# Nanobody variants against a plasmid stabilization system protein

The nanobody covers a mostly helical surface on its target, a plasmid stabilization system protein from Pseudomonadota. Alanines and larger aliphatic side chains lie there beside a run of acidic residues, and a strand also contributes to the site. All structures and binding effects described here come from computation, not experiment.

Target sequence: MTRVRILEQAAEEAIEAAAWYECERPGLGAEFAQAIEAALDLLEEEIVPLTNLPGQAGREGAKRLVLSRFPYDIIVRQQPEELIVIAVAHHSRRPGYWRKRLRT

Starting nanobody: DVQLVESGGGLVQPGGSLRLSCAASGFTLSRYNTGWFRQAPGKEREFIGSILKRLGTAFYAVSEKGRFTISRDNSKNTLYLQMNSLRPEDTAVYYCAASSNVYGLGGETYWGQGTLVTVSS

Here is the predicted structure of the unmutated complex.
């Protein structure tokens, strides 16, 4: 079991996405936010595979988890005693827009 | 010892309001997914809404649209449920819960003892 923490910027991305989904359909935003938290619980239990990212981001320790129901990736930075969620990234966003968060 | 204690239940007339409290002791409430449930006589326990531990925003069952508000005061280690425009069908025992995991994917869930809310003229 590993500690999972979320950066403020990533939490803001998740909350903004949930708000957008809630406007599209009542209850859908809650489903999205719960899917995010459930995915983080699975990461904490170390029972889902993380995919190494290619290139410099991967060399800097970035990994991702793809949400099954929503077009979002959860981007994490691996540290010795924890995983830090650095982005909740819609698939349409520019790849690696979160890269500076790897160094904070 | 770990404990959740609900309070604020009672008798209220239709159209009225109540605020329920859930005080946690023995653990830090903000480290858990926390929420409110209710159970009317002869019915299954029904989810009302929750505040998720990492995201910190409240989410509600669709059926409770706009009448109930969940909030958490971390300095008092207390979860709240504000209920407005109450109806007789809101009569139930109300429970707070704190869970280490969403959807029961391993981990601990703590329940309070419940507080009775009766909505009747």
């Amino acid at each position: 079991m590993t500690r999972v923490r979320i950066l403020e910027q990533a939490a803001e991305e998740a909350i903004e996405a949930a708000a957008w989904y809630e406007c599209e359909r009542p209850g859908l935003g809650a489903e999205f936010a719960q899917a995010i938290e459930a995915a983080l619980d699975l990461l904490e239990e170390e029972i889902v595979p993380l995919t190494n990212l290619p290139g410099q981001a991967g060399r800097e320790g970035a990994k991702r988890l793809v949400l099954s129901r929503f077009p979002y990736d959860i981007i994490v930075r691996q540290q010795p005693e924890e995983l830090i969620v650095i982005a909740v990234a819609h698939h349409s966003r520019r790849p690696g827009y979160w890269r500076k968060r790897l160094r904070t | 010892d770990v404990q959740l204690v609900e309070s604020g239940g009672g008798l209220v007339q239709p159209g009225g309001s109540l605020r329920l409290s859930c005080a946690a002791s023995g653990f830090t409430l903000s480290r858990y997914n926390t929420g409110w449930f209710r159970q009317a006589p002869g019915k299954e326990r029904e989810f009302i809404g929750s505040i998720l531990k990492r995201l910190g925003t409240a989410f509600y069952a669709v059926s409770e649209k706009g009448r109930f508000t969940i909030s958490r005061d971390n300095s008092k280690n207390t979860l709240y449920l504000q209920m407005n425009s109450l109806r007789p069908e809101d009569t139930a025992v109300y429970y707070c819960a704190a869970s280490s995991n969403v959807y029961g994917l391993g981990g601990e869930t703590y329940w309070g003892q419940g507080t009775l809310v009766t909505v009747s003229s």

Residues are numbered sequentially along each chain, not by an antibody scheme. The starting binder meets the target through its CDR2 and CDR3 loops. Each design is made from, and compared with, the current lead, the best design up to that point.

## Leu55Phe

Binder Leu55, in CDR2, rests against target Ala11, Ala14, Ala33 and Glu37 and has a backbone hydrogen bond with Glu37. With phenylalanine here, predicted binding is weaker, and the starting design remains the current lead. The variant cannot be placed reliably on the target. The ring may be too bulky for the space among the alanines.

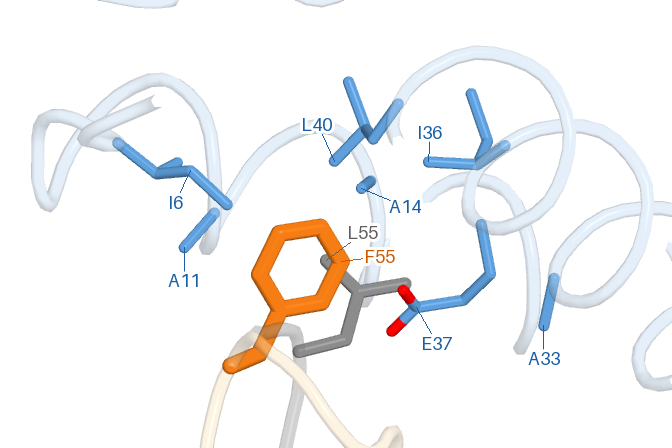
Leu55Phe near target Ala11, Ala14, Ala33 and Glu37, with the old side chain gray, the new one orange and target residues blue. Here and below, any dashes link polar atoms that lie close in one sampled model; the text follows the consensus of the predictions, so the two can differ.

## Asn101Arg

Arginine replaces CDR3 residue Asn101, which only grazes target Asp41 and Glu45. The edit is computed to be favorable and enters the current lead. Arg101 forms a salt bridge with Glu45, suggesting that a long, positive side chain can engage an acid that the short amide hardly reaches.

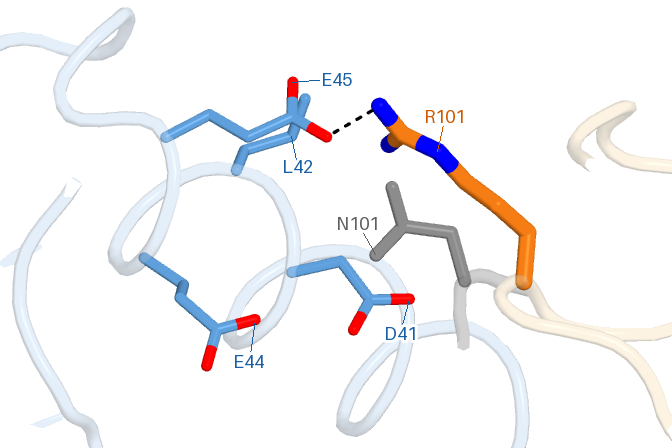
Asn101Arg with target Asp41, Leu42, Glu44 and Glu45.

## Ser100Met

The neighboring binder residue, Ser100, has marginal contact with target Asp41 and becomes methionine. Predicted binding is essentially unchanged, so serine stays. Methionine also just brushes Asp41, and its extra length apparently finds nothing more to engage.

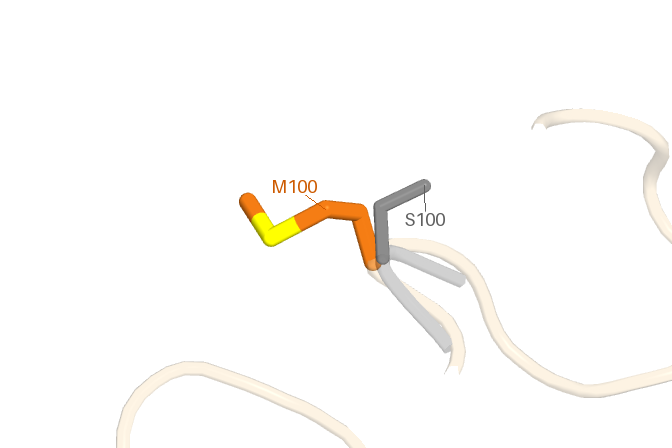
Ser100Met, with no target residue near enough to draw.

## Leu52Ile

Leu52 in CDR2 lies against target Ala33 and Glu37. Exchanging it for isoleucine is predicted to be harmless, but brings no gain and is not kept. Ile52 touches the same residues while the binder shifts. Binder Asn33 and Lys53 gain hydrogen bonds with Glu37, and Leu55 trades target Ala33 for Ile15, but the salt bridges from Lys53 to target Asp41 and from binder Arg54 to Glu37 disappear. These changes plausibly cancel.

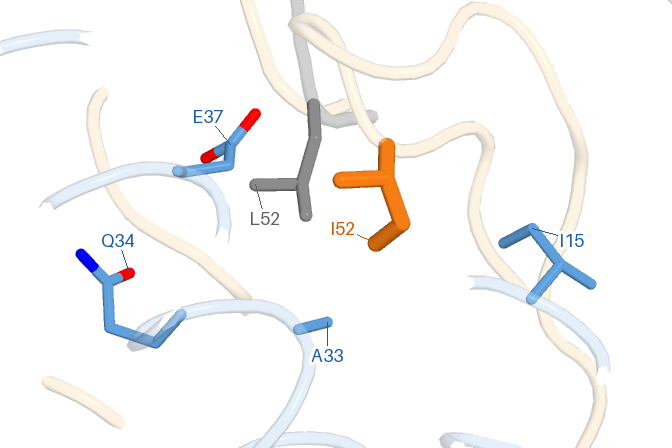
Leu52Ile with target Ile15, Ala33, Gln34 and Glu37.

## Arg54Lys

CDR2 residue Arg54 lies along target Glu37 and Leu40, has a backbone hydrogen bond with Glu37, and forms salt bridges with Glu37, Asp41 and Glu44. Lysine in its place is computed to be strongly unfavorable, and the current lead stands. Lys54 keeps these contacts except the Glu37 salt bridge, while binder Leu55 loses its packing against target Ala33 and Glu37. Charge alone seems insufficient: arginine's broad, flat end may help seat this part of the loop.

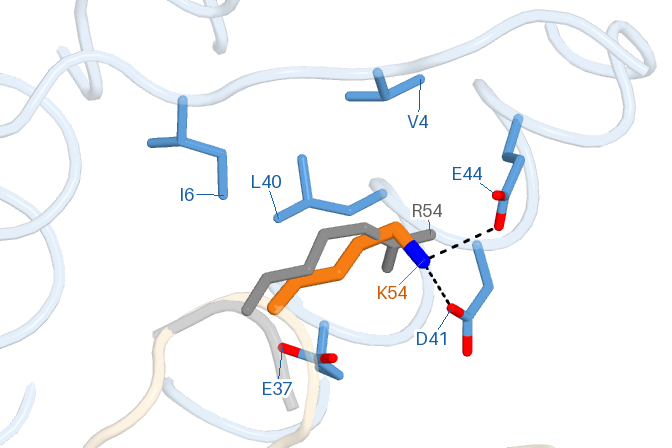
Arg54Lys with target Glu37, Leu40, Asp41 and Glu44.

## Phe59Ser

In the current lead, CDR2 residue Phe59 contacts target Ala30 and Gln34. Reducing it to serine leaves predicted binding about level, and the edit is set aside. Ser59 touches only Ala30, while binder Arg101 gains contact with target Asp41. The aromatic ring appears dispensable.

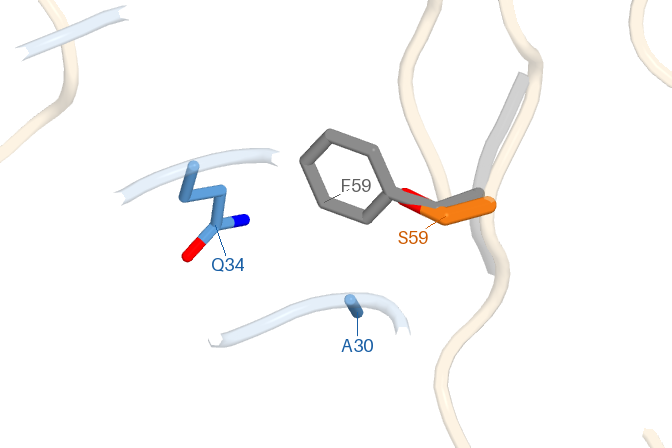
Phe59Ser with target Ala30 and Gln34.

## Thr109Val

Valine replaces Thr109, a CDR3 residue with no consistent contact with the target. The edit is computed to be neutral and is not carried forward. Valine makes no lasting contact either, which probably explains why losing the hydroxyl matters so little.

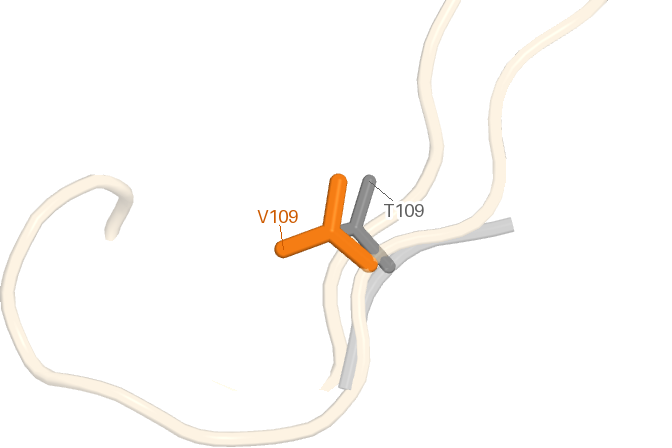
Thr109Val, with no target residue within drawing range.

## Leu55Thr

Binder Leu55, now nestled among target Ala11, Ala14, Ala33, Ile36 and Glu37, becomes threonine. Predicted binding is much weaker, so leucine is retained. No dependable bound arrangement emerges for the variant. A short, partly polar side chain probably leaves this hydrophobic patch poorly covered.

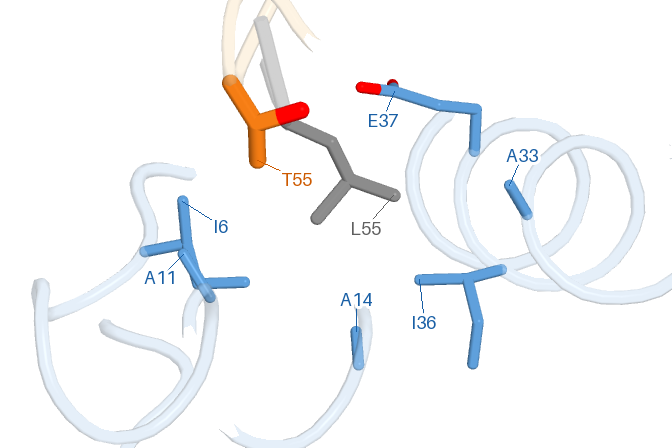
Leu55Thr laid onto the earlier design's pose, with target Ala11, Ala14, Ala33, Ile36 and Glu37.

## Thr57Met + Phe59Asp

This design changes CDR2 residues Thr57, which touches target Ile15, and Phe59, which touches target Ala30 and Gln34. Together the edits are predicted to be harmless but no help, and neither is kept. Met57 contacts target Ala18 and Ala33 instead of Ile15. Asp59 keeps the ring's partners and adds a hydrogen bond to Gln34. The edits may each be neutral or may offset one another.

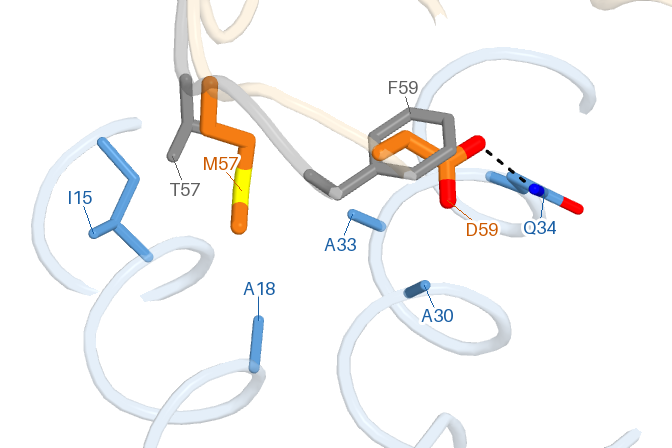
Thr57Met + Phe59Asp with target Ile15, Ala18, Ala30, Ala33 and Gln34.

## Leu52Gly + Arg54Trp

Glycine replaces binder Leu52, which contacts target Ala33 and Glu37. Tryptophan replaces binder Arg54, which lies on target Leu40 and pairs with Glu37, Asp41 and Glu44. The combination is predicted to be helpful and becomes the current lead.

Trp54 packs against target Val4, Glu37, Leu40 and Glu44, retains the backbone hydrogen bond with Glu37, and hydrogen-bonds to Asp41. Gly52 scarcely meets Glu37. Binder Lys53 gains a backbone hydrogen bond with Glu37 and a salt bridge with Glu44, while binder Val62 leaves target Pro26. The broad indole may compensate for arginine's salt bridges by covering more nonpolar surface, and glycine may let the loop settle. This comparison cannot credit either edit alone.

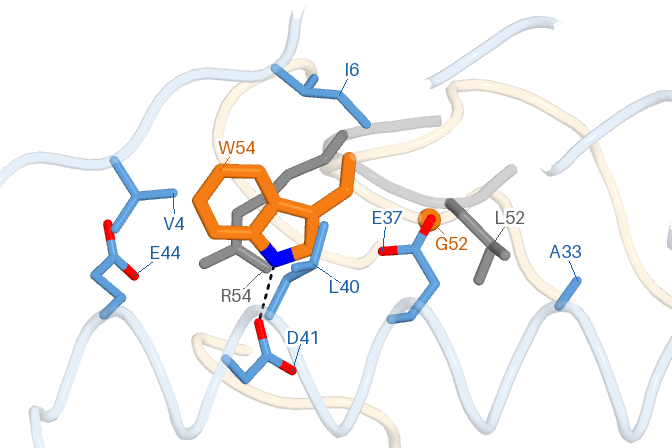
Leu52Gly + Arg54Trp with target Val4, Ala33, Glu37, Leu40, Asp41 and Glu44.

## Lys53Tyr

CDR2 residue Lys53 now forms salt bridges with target Asp41 and Glu44, besides its backbone hydrogen bond with Glu37. Tyrosine here is computed to be unfavorable, and lysine stays. Only the backbone bond survives, so the cost likely comes from removing a positive charge beside the acids.

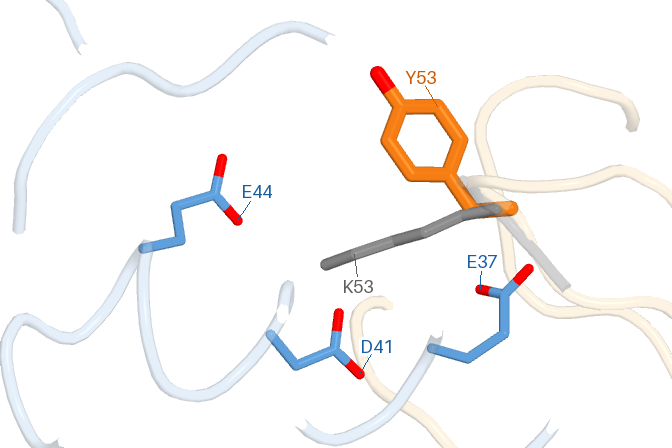
Lys53Tyr with target Glu37, Asp41 and Glu44.

## Leu55Arg

Arginine takes the place of binder Leu55 among target Ala11, Ala14, Ala33, Ile36 and Glu37. The edit is predicted to be very harmful and is dropped. Arg55 touches only Ala11, and the backbone hydrogen bond with Glu37 is gone. Despite the acids nearby, this nonpolar patch seems unable to accommodate a long, charged side chain.

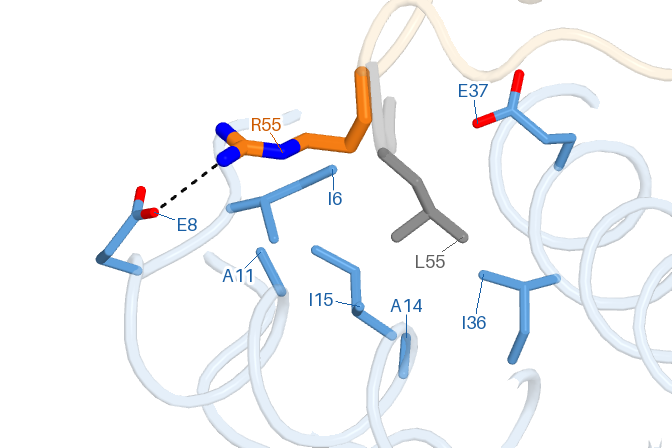
Leu55Arg with target Glu8, Ala11, Ala14, Ile36 and Glu37.

## Phe59Leu

Binder Phe59, which at this stage contacts only target Ala30, becomes leucine. Predicted binding is stronger, and the current lead takes the edit. Leu59 reaches target Gln34 as well as Ala30. A flexible aliphatic group may fit this helix better than a rigid ring while offering more nonpolar surface than serine or aspartate, although those were tried in an earlier background.

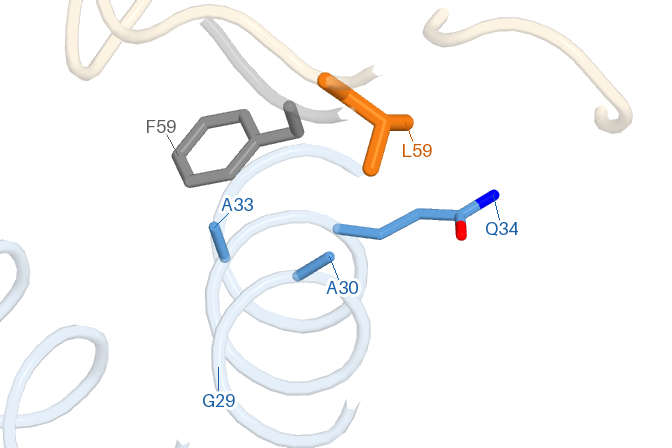
Phe59Leu with target Gly29, Ala30, Ala33 and Gln34.

## Lys53Glu

This edit reverses the charge of binder Lys53, the salt-bridge partner of target Asp41 and Glu44. It is computed to be highly unfavorable, leaving the current lead unchanged. Glu53 keeps the backbone hydrogen bond with target Glu37 but sets a negative charge near Asp41 and Glu44. Binder Leu59 gains contact with target Ala33. Repulsion on top of lost attraction would explain why glutamate costs more than tyrosine.

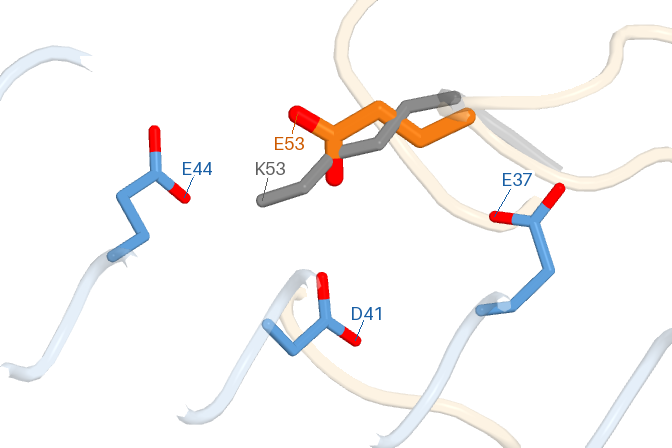
Lys53Glu with target Glu37, Asp41 and Glu44.

## Tyr103Leu

Tyr103 in CDR3 has a backbone hydrogen bond with target Gln34. Replacing it with leucine is predicted to be helpful, and this design becomes the current lead. Leu103 has no persistent contact with the target. Elsewhere, binder Leu59 gains target Ala33 and binder Leu105 loses target Ala38. These contacts do not clearly explain the improvement.

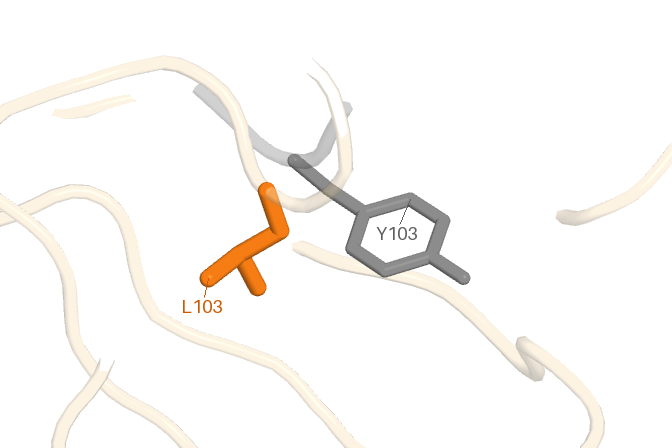
Tyr103Leu, with no target residue close enough to show.

## Gly52Leu

Binder Gly52, in only faint contact with target Glu37, returns to the starting leucine. Predicted binding is weaker, so glycine remains. Leu52 rests against Glu37, but binder Asn33 loses its hydrogen bond to target Asp41, and binder Leu55 and Leu59 lose packing against target Glu37 and Ala33, respectively. Glycine thus contributes in its own right in this Trp54 background, perhaps by leaving room for its neighbors to seat.

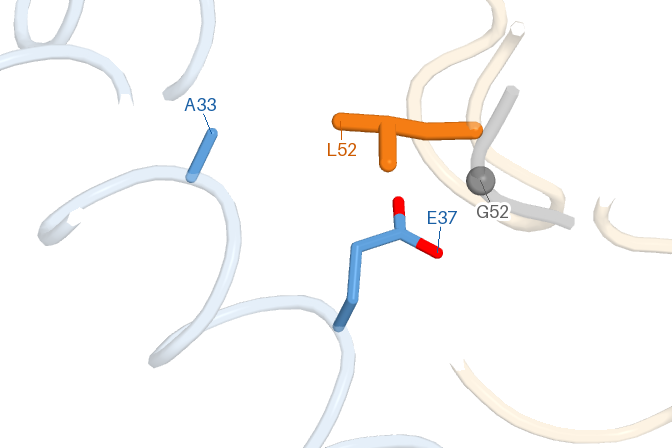
Gly52Leu with target Ala33 and Glu37.

## Leu52Gly + Arg54Trp + Phe59Leu + Asn101Arg + Tyr103Leu

The best design overall combines these edits. Its predicted binding is much stronger than that of the start, and its interface is modelled with confidence.

Final nanobody: DVQLVESGGGLVQPGGSLRLSCAASGFTLSRYNTGWFRQAPGKEREFIGSIGKWLGTALYAVSEKGRFTISRDNSKNTLYLQMNSLRPEDTAVYYCAASSRVLGLGGETYWGQGTLVTVSS

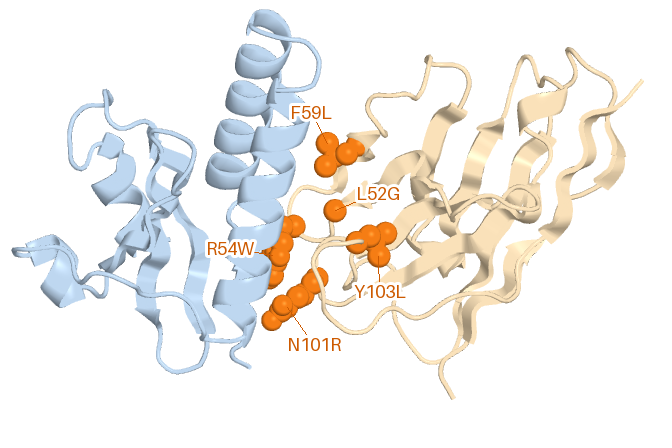
The whole final complex, with the target pale blue, the binder pale orange and side chains that differ from the start as orange spheres.

## What the target wants from a binder

The predictions favor an interface centered on binder positions 53 to 55, each joined to target Glu37 by a backbone hydrogen bond. Position 53 calls for a positive side chain facing target Asp41 and Glu44. Position 54 suits a large, flat group that can donate a hydrogen bond, with tryptophan over target Val4 and Leu40 faring best when paired with glycine at 52. Position 55 prefers leucine on the alanine-rich patch to every alternative tried.

Around this core, the predictions favor leucine at 59 against target Ala30, Ala33 and Gln34, and arginine at 101 opposite target Glu45. Leucine at 103 is also preferred, for unclear reasons, while the edits tried at 100 and 109 add nothing. The computed outcomes argue against removing or reversing the charge at 53, lysine at 54, an aromatic, small polar or charged residue at 55, and leucine's bulk at 52 beside Trp54.